Substitutions in an antibody Fv designed against an ABM domain-containing protein

The starting design was an antibody Fv modelled against an ABM domain-containing protein from Lactobacillaceae, resting on it through the CDR loops of VH. Nothing was tested at the bench: the structures and all changes in binding were computational predictions.

Target sequence: MTQSTQSLTVVVRLQTTTDHLTAATKVLADLIKPTRANPDCDEFRVLQDTNNQLQFTLIEQWHSIDAVKKHGASDYMQTFMAQKTLLFPVSNSEIVTEYQPQ

Starting design: VH: QVQLVESGGGLIQPGGSLRLSCAVSGFKIFIYDNTWVRQAPGKGLEWVSVIYTSGNTKYADSVVGRFTISRDNSKNTLYLQMNSLRAEDTAVYYCASFRGPFWGFEMEMYWGQGTLVTVSS VL: DIQMTQSPSTLSASVGDRVTITCRASQSVGNELAWYQQKPGKAPKLLIYDASKLMSGVPSRFSGSGSGTEFTLTISSLQPDDFATYYCQQSDDDLRWTFGQGTKVDIK

The predicted pose of the binder on its target:
Amino acid sequence: MTQSTQSLTVVVRLQTTTDHLTAATKVLADLIKPTRANPDCDEFRVLQDTNNQLQFTLIEQWHSIDAVKKHGASDYMQTFMAQKTLLFPVSNSEIVTEYQPQ
Amino acid sequence: QVQLVESGGGLIQPGGSLRLSCAVSGFKIFIYDNTWVRQAPGKGLEWVSVIYTSGNTKYADSVVGRFTISRDNSKNTLYLQMNSLRAEDTAVYYCASFRGPFWGFEMEMYWGQGTLVTVSS
Amino acid sequence: DIQMTQSPSTLSASVGDRVTITCRASQSVGNELAWYQQKPGKAPKLLIYDASKLMSGVPSRFSGSGSGTEFTLTISSLQPDDFATYYCQQSDDDLRWTFGQGTKVDIK
């Protein structure tokens, strides 16, 4: 049966620098409330590596890929994007789904 | 190791029906827009149909009402149901998947190698 | 439907030449235009999207320009790998997608 929407998880890994750590944590914190208020977002977590304080991982659960696209186009994400290259010179993103063992 | 493999092509009489399949490995089709593009022998490219991530579809005027694009996300497979076939539908049919760009993700596009459909008496 | 007209239909060029291909839309498509390369027996390859944005891995000798109804693909210094047929395509999601008729770039 074809489904019109399928949930997914986005994993974002971001690395800041010592000089930018304070600003980087502020901009990440500013994402939390507006992202969690999105009715299509089931989970938004900002995680910091216990062995590397400059490394962050975002765990995001969304109702659909279209929800991810709308989130990325939002005003609050555009504000974050304006600062991202400076504050997080190393970053990557992945789309994943739950592993389904047989 | 992305791979799109079209199948279901062949020789059919005018008025007949065929169902093309595009089996995808290396990525999940539900996060991509999926399209069919055809090319008649010795001719240029012609867009046929698209199914977006939302499930919305669009068709070229030349095929609307006769062709149906669909997908089965659990089988990771795209389909093109072709009814009321005509001689001018003779072509190599390519499937393709594309996504982006959007935050955190670059533009991606992947193609199959095509399957030949010949509509002839 | 939007008509996409390419010129020239064919051209002959030598390695090192600057090659320019134009694409005209029958109505404005903004920046929603893509360029594809196709070699015989192969699937098309997307080179440029949104009129001027290069796909990852496409050599910098390829460039796109234009907006509205007039668009140009330029190869600044033609290489042996560039002899192929090129197609423009309007890519606006609000419109039905249409390819140009193609431009074949042959060795002189």

Residues are numbered sequentially along each chain, not by an antibody convention. In CDR-H1, VH Phe30 lay against target Gln6, Leu8 and Thr97, and VH Ile31 against target Ile65 and Ile95. In CDR-H2, VH Thr53 touched target Ile65 and hydrogen-bonded to Asp66, which also bonded to the backbone of VH Ser54. In CDR-H3, VH Phe102 met target Ile65 and Lys69, VH Trp103 nestled among target Val12, Met77, Phe80, Met81 and Lys84, and VH Phe105 covered the target strand from Ser93 to Ile95. Each mutant was built from and compared with the current lead, initially this design.

The first mutant, VH Trp103Leu + Gly104Thr, underperformed in silico. The smaller leucine left the tryptophan's methionine-rich site for target Val10, Val68 and Ile95, with a backbone hydrogen bond to Ser93, which VH Thr104 only grazed. The Fv shifted: VH Asp33 formed a salt bridge with target Lys69, VH Phe105 traded target Glu94 and Ile95 for Val12 and Met81, and VH Phe30 lost target Thr97. The new contacts apparently did not repay those surrendered.

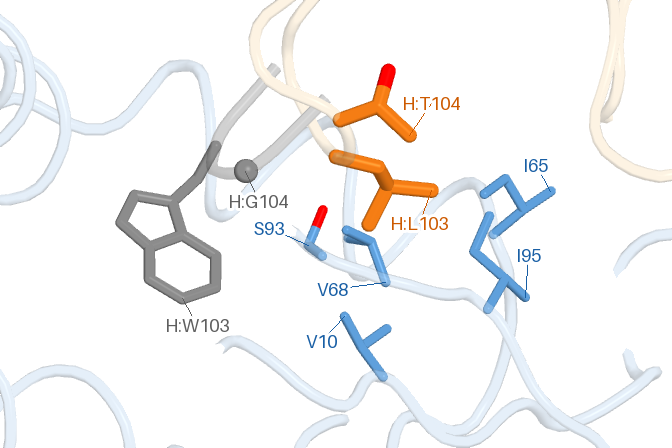
VH Trp103Leu + Gly104Thr near target Val10, Val68, Ser93 and Ile95, with the old binder overlaid on the new pose, old side chains gray, new ones orange and target residues blue. Only one of the repeated predictions is pictured each time, with dashes for its possible hydrogen bonds; some don't hold up in repeat predictions, and the text doesn't count them.

With VH Phe30Leu + Phe105Trp, predicted binding was much weaker. The mutant could not be placed reliably, so there were no new contacts to read. Shrinking the ring beside target Leu8 may have left a gap, or the larger indole may have fitted poorly against target Ser93 to Ile95.

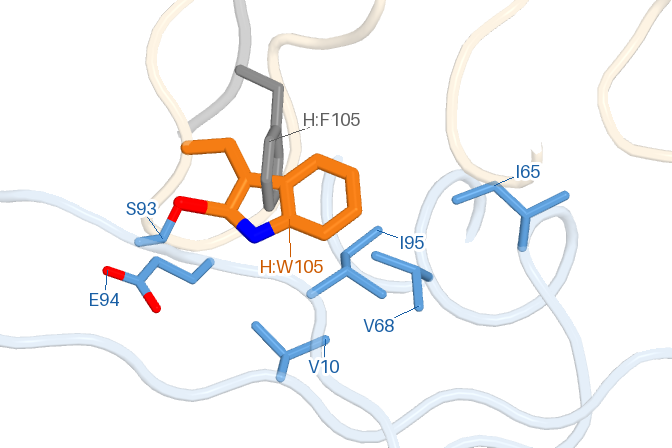
VH Phe105Trp with target Val10, Ser93, Glu94 and Ile95.

VH Trp103Arg + Met107Tyr gave a predicted gain and became the current lead. Arginine kept the tryptophan's contact with target Met77, gave up the others, and reached Gly72 and a salt bridge with Glu60. Its long aliphatic stem and charged tip plausibly suited a greasy site with an acid within reach. VH Phe105 lost target Glu94. VH position 107 had no lasting target contact before or after, though an indirect contribution remained possible.

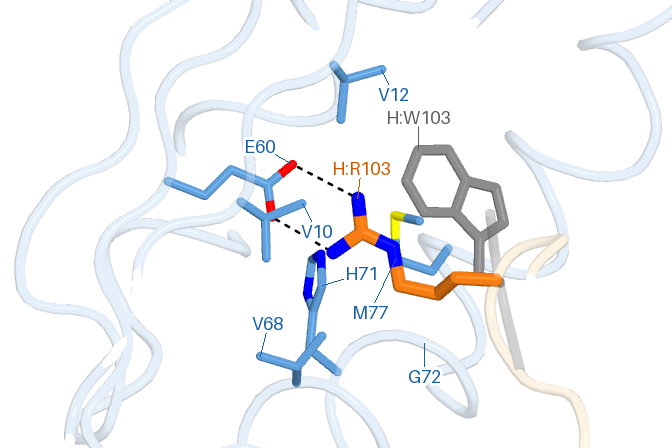
VH Trp103Arg with target Glu60, Val68, Gly72 and Met77.

A large predicted loss followed VH Ser54Arg + Gly55Tyr + Phe105Ser, and the binding position became uncertain. In the current lead, the backbone of VH Ser54 bonded to target Asp66 and VH Gly55 brushed target Gln3. Bulky replacements might have crowded that turn, while serine at VH 105 removed the ring lying on target Ile95.

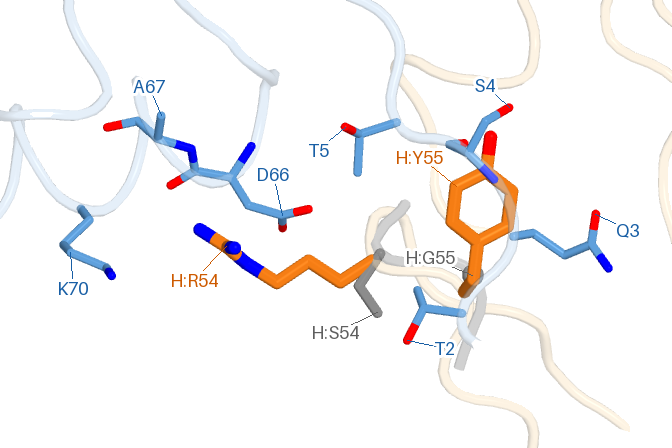
VH Ser54Arg + Gly55Tyr overlaid on the current lead's pose, near target Gln3, Ser4 and Asp66.

VH Ile31Arg + Gly104Ile + Phe105Met underperformed badly in silico, yielding no trustworthy model of the complex. Arginine brought a charge where VH Ile31 had met target Ile65 and Ile95, a likely mismatch. The mutant also added a branched side chain beside target Met81 and swapped the ring at VH 105 for a flexible chain, so the cause was unresolved.

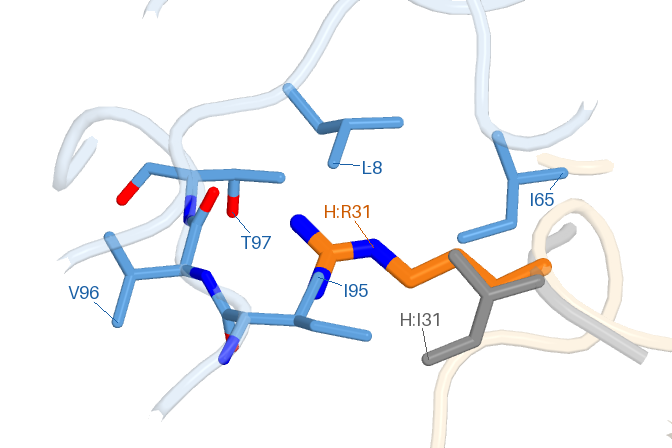
VH Ile31Arg overlaid on the current lead's pose, near target Leu8, Ile65 and Ile95.

Predicted binding was also far weaker for VH Ile31Asp + Ser54Thr, which found no dependable placement. A carboxylate is costly to strip of water, and the target isoleucines beside VH 31 offered it no partner. Threonine's branching could also have disturbed the backbone bond from VH 54 to target Asp66.

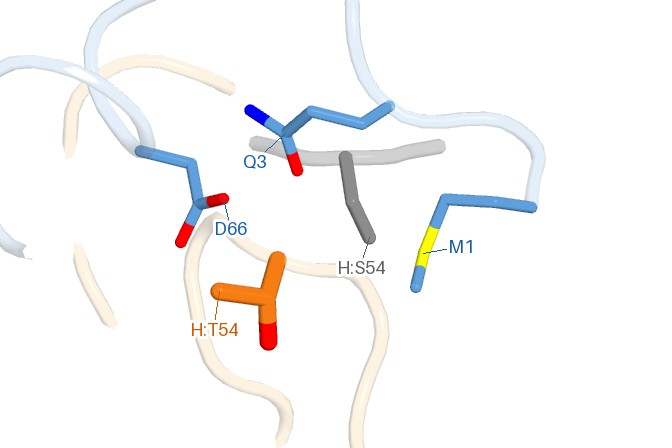
VH Ser54Thr with target Met1, Gln3 and Asp66.

VH Phe30Arg + Thr53Arg produced a large predicted loss and left the pose in doubt. An arginine near target Asp66 might look attractive, but the compact VH Thr53 already bonded to that acid while touching Ile65, and target Lys69 stood nearby with a like charge. The other arginine replaced the ring against target Leu8, possibly sacrificing nonpolar packing.

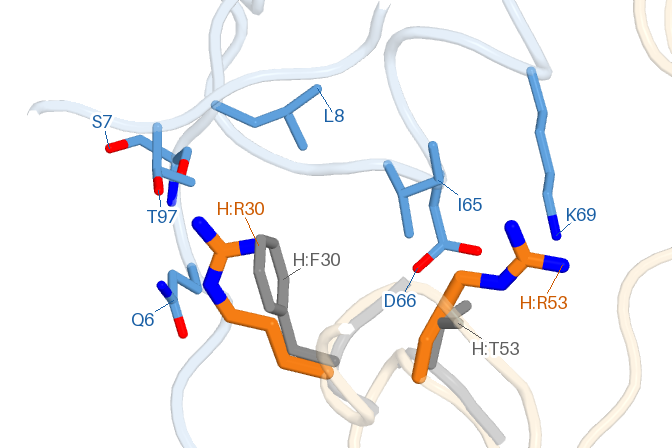
VH Phe30Arg + Thr53Arg overlaid on the current lead's pose, near target Leu8, Ile65, Asp66, Lys69 and Thr97.

The mutant VH Ile31Asp + Ser54Gly + Phe102His underperformed by a wide margin in silico. The Fv adopted a different pose, in which none of the substituted residues kept a lasting hold on the target. VH Ile31 and Phe102 had both leaned on target Ile65, so making them polar probably undermined that patch. The backbone bond from VH 54 to target Asp66 vanished too.

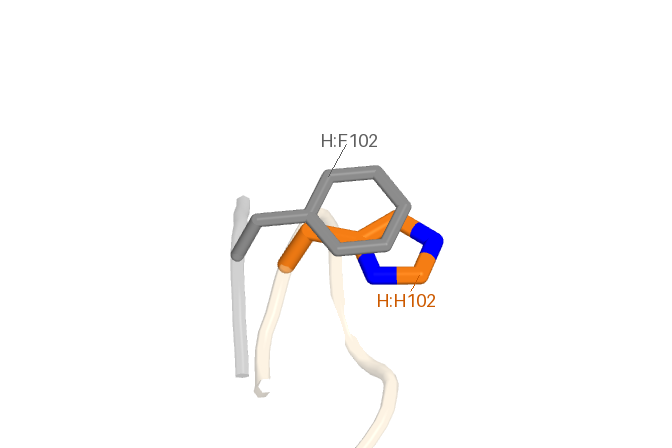
VH Phe102His with the old binder overlaid on the new pose and no target residue close enough to draw.

For VH Arg99Lys + Phe105Val, predicted binding was much weaker, and no pose could be assigned with confidence. VH Arg99 had only skimmed target Lys69 and Ile95, and lysine preserved its charge. Suspicion therefore fell more on valine, which is hydrophobic but offers less surface to target Ser93 and Ile95 than phenylalanine.

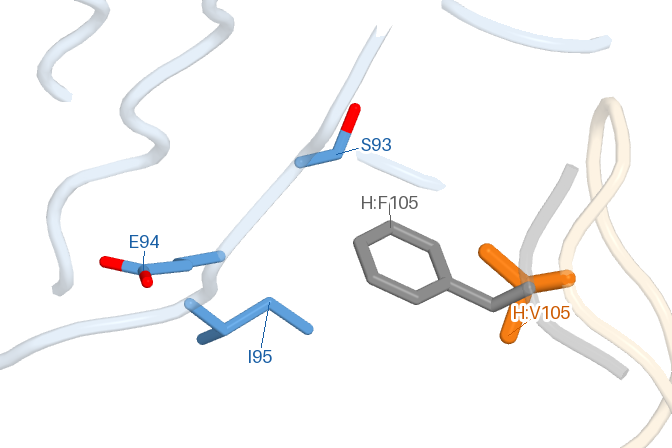
VH Phe105Val overlaid on the current lead's pose, beside target Ser93, Glu94 and Ile95.

VH Arg103Lys + Phe105Tyr brought a large predicted loss, again without a reliable pose. Both substitutions were conservative on paper. Lysine, however, lacks the broad, flat guanidinium group that had paired with target Glu60, and tyrosine adds a hydroxyl that needs water or a bonding partner. Either difference could have mattered.

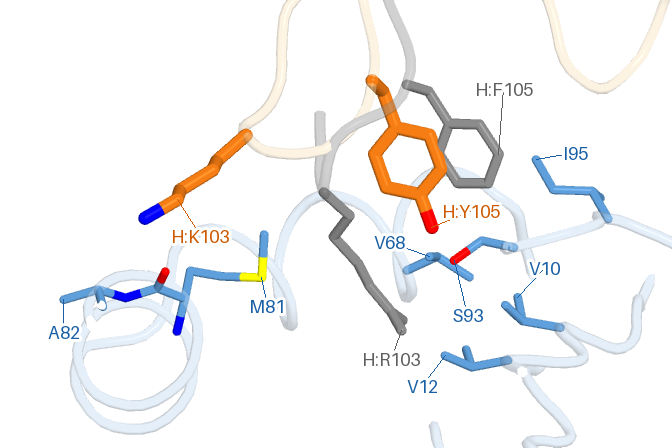
VH Arg103Lys + Phe105Tyr overlaid on the current lead's pose, near target Val10, Val12, Met81, Ser93 and Ile95.

VH Phe30Ser + Arg103His fell far short of the current lead in silico, and its placement was unresolved. Serine removed most of the surface offered to target Gln6, Leu8 and Thr97. Histidine, shorter than arginine and mostly neutral, was unlikely to reproduce the salt bridge to target Glu60.

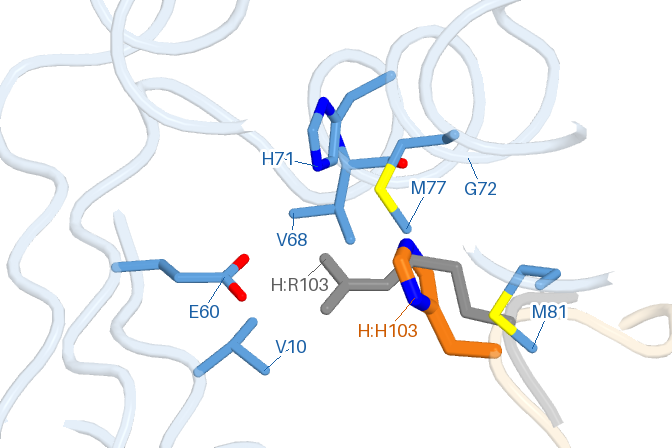
VH Arg103His overlaid on the current lead's pose, near target Glu60, His71, Gly72 and Met77.

Predicted binding was weaker with VH Arg99Met + Arg103Trp. The restored tryptophan settled back against target Val12, Met77, Phe80 and Met81, and VH Phe105 regained target Glu94, but the salt bridge to Glu60 was gone. VH Met99 merely brushed target Ile95. Because VH Tyr107 was still present, this supported arginine at VH 103 as the source of the earlier predicted gain, although the substitution at VH 99 prevented a clean test.

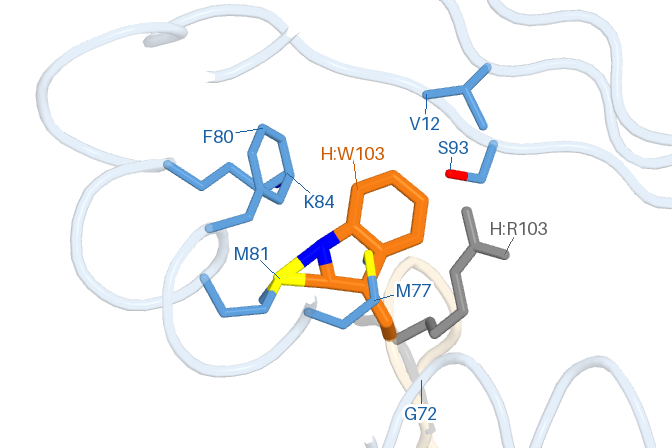
VH Arg103Trp with target Val12, Met77, Phe80 and Met81.

VH Ser54Asn + Gly100Glu + Gly104Asp outperformed the current lead in silico and replaced it. Where VH Gly104 had scarcely reached target Met81, aspartate formed a salt bridge with Lys84 and a hydrogen bond with Ser93, polar partners well suited to a short acid. VH Asn54 kept the backbone bond to target Asp66 and added one to Ser4, and VH Phe105 recovered target Glu94. VH Glu100, like the glycine before it, made no persistent contact. The new polar bonds offered a likely explanation, but no substitution was tested alone.

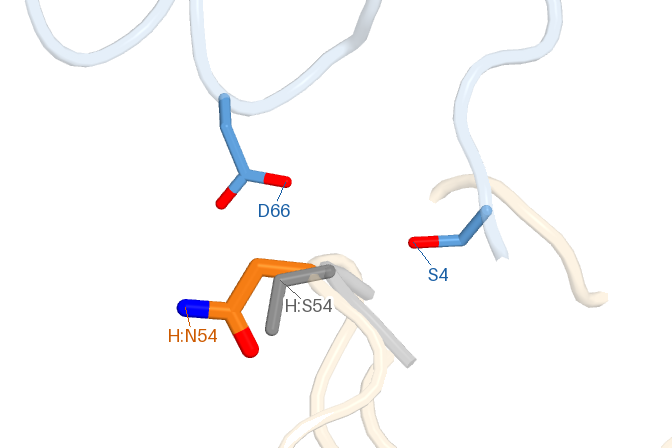
VH Ser54Asn with target Ser4 and Asp66.

A large predicted loss came with VH Thr53Asn + Asp104Gly. VH Asn53 still touched target Ile65 but no longer bonded to Asp66, and neighbouring VH Asn54 lost its backbone bond to that acid as well. Glycine at VH 104 abandoned target Lys84 and Ser93. A new contact between VH Arg103 and target His71 evidently could not offset the polar bonds missing from both loops.

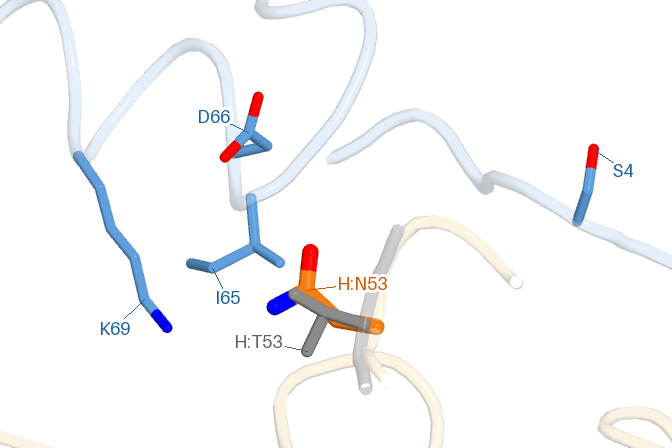
VH Thr53Asn with target Ser4, Ile65, Asp66 and Lys69.

VH Thr53Val + Asn54Leu + Phe102Met made predicted binding far weaker, with no credible pose. Valine matches threonine's shape but lacks the hydroxyl to bond with target Asp66, and leucine put a nonpolar group beside that acid and Ser4. Methionine replaced a ring lying against target Ile65, Val68 and Lys69. Any of these could have contributed.

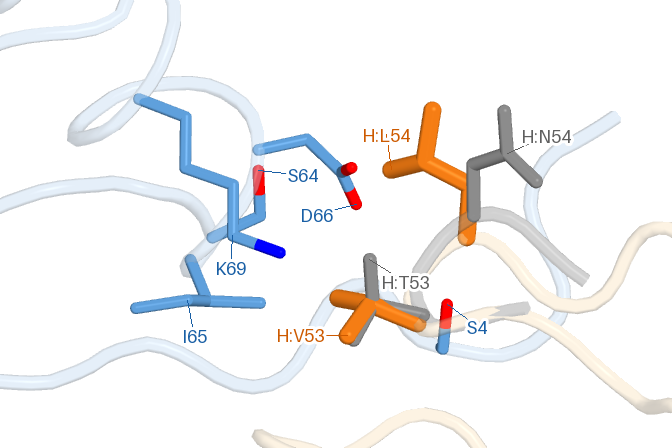
VH Thr53Val + Asn54Leu overlaid on the current lead's pose, near target Ser4, Ile65, Asp66 and Lys69.

The mutant VH Gly55Thr + Arg103Lys underperformed heavily in silico and could not be positioned with certainty. Lysine at VH 103 had now accompanied two large predicted losses, suggesting that positive charge alone did not secure target Glu60. Yet VH Gly55, lying just against target Gln3 and Ser4, may also have needed its small size or backbone freedom.

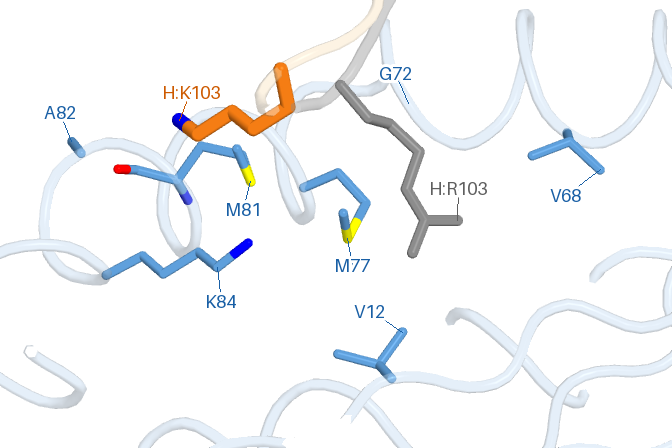
VH Arg103Lys overlaid on the current lead's pose, near target Val12, Gly72, Met77 and Met81.

VH Phe30Leu + Tyr52Ala + Phe105Leu resulted in a large predicted loss. VH Leu30 only grazed target Gln6, Ile65 and Thr97 and missed Leu8, while VH Leu105 held target Ser93 and Ile95 but not Glu94. CDR-H3 contacts also changed: VH Phe102 exchanged target Lys69 for Ile95, VH Arg103 lost target Gly72, and VH Asp104 added hydrogen bonds to target Ser91 and the backbone of Asn92. The leucines seemed to cover less of the target than the rings had. VH 52 had no stable target contact in either form, so contacts could not explain any effect of alanine there.

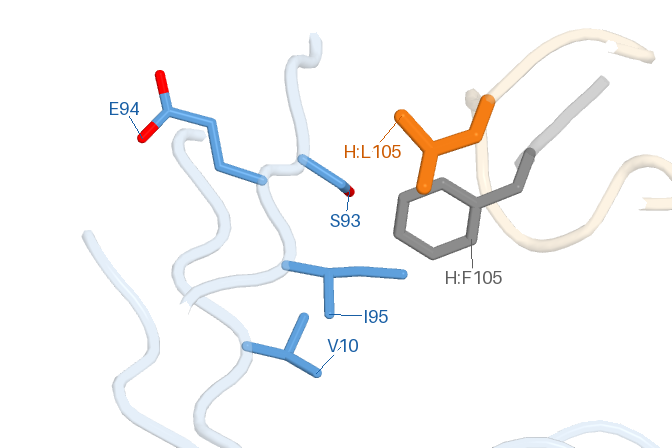
VH Phe105Leu with target Val10, Ser93, Glu94 and Ile95.

The best design overall carried VH Ser54Asn + Gly100Glu + Trp103Arg + Gly104Asp + Met107Tyr, with VL unchanged. Its interface was modelled with confidence, and its predicted binding was much stronger than that of the starting design.

Final design: VH: QVQLVESGGGLIQPGGSLRLSCAVSGFKIFIYDNTWVRQAPGKGLEWVSVIYTNGNTKYADSVVGRFTISRDNSKNTLYLQMNSLRAEDTAVYYCASFREPFRDFEYEMYWGQGTLVTVSS VL: DIQMTQSPSTLSASVGDRVTITCRASQSVGNELAWYQQKPGKAPKLLIYDASKLMSGVPSRFSGSGSGTEFTLTISSLQPDDFATYYCQQSDDDLRWTFGQGTKVDIK

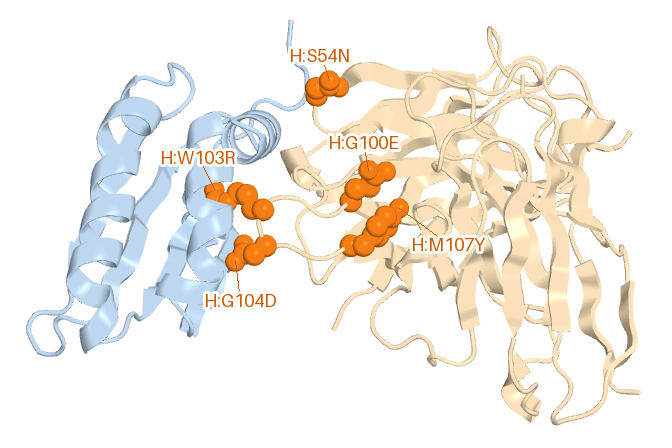
The whole final complex, with the target pale blue, the binder pale orange and side chains that differ from the start shown as orange spheres.

For this target, the predictions favored a hydrophobic centre flanked by well-matched polar groups. The nonpolar contact came from phenylalanines at VH 30, 102 and 105 and isoleucine at VH 31, covering target Leu8, Ile65, Val68 and Ile95. Target Asp66 was best served by the small hydroxyl-bearing VH Thr53 and the backbone of VH Asn54, with glycine retained at VH 55. In CDR-H3, the preferred pairing was arginine at VH 103, reaching past target Met77 to Glu60, and aspartate at VH 104, facing target Lys84 and Ser93. VH Glu100 and Tyr107 were carried along without a demonstrated role.

Since substitutions always came in groups, the evidence against any single one was indirect. Still, the predictions argued for avoiding charge at VH 30 or 31, bulky side chains at VH 53 to 55, loss of the bonds to target Asp66, lysine or histidine at VH 103, and replacement of the contacting phenylalanines, even by close chemical relatives.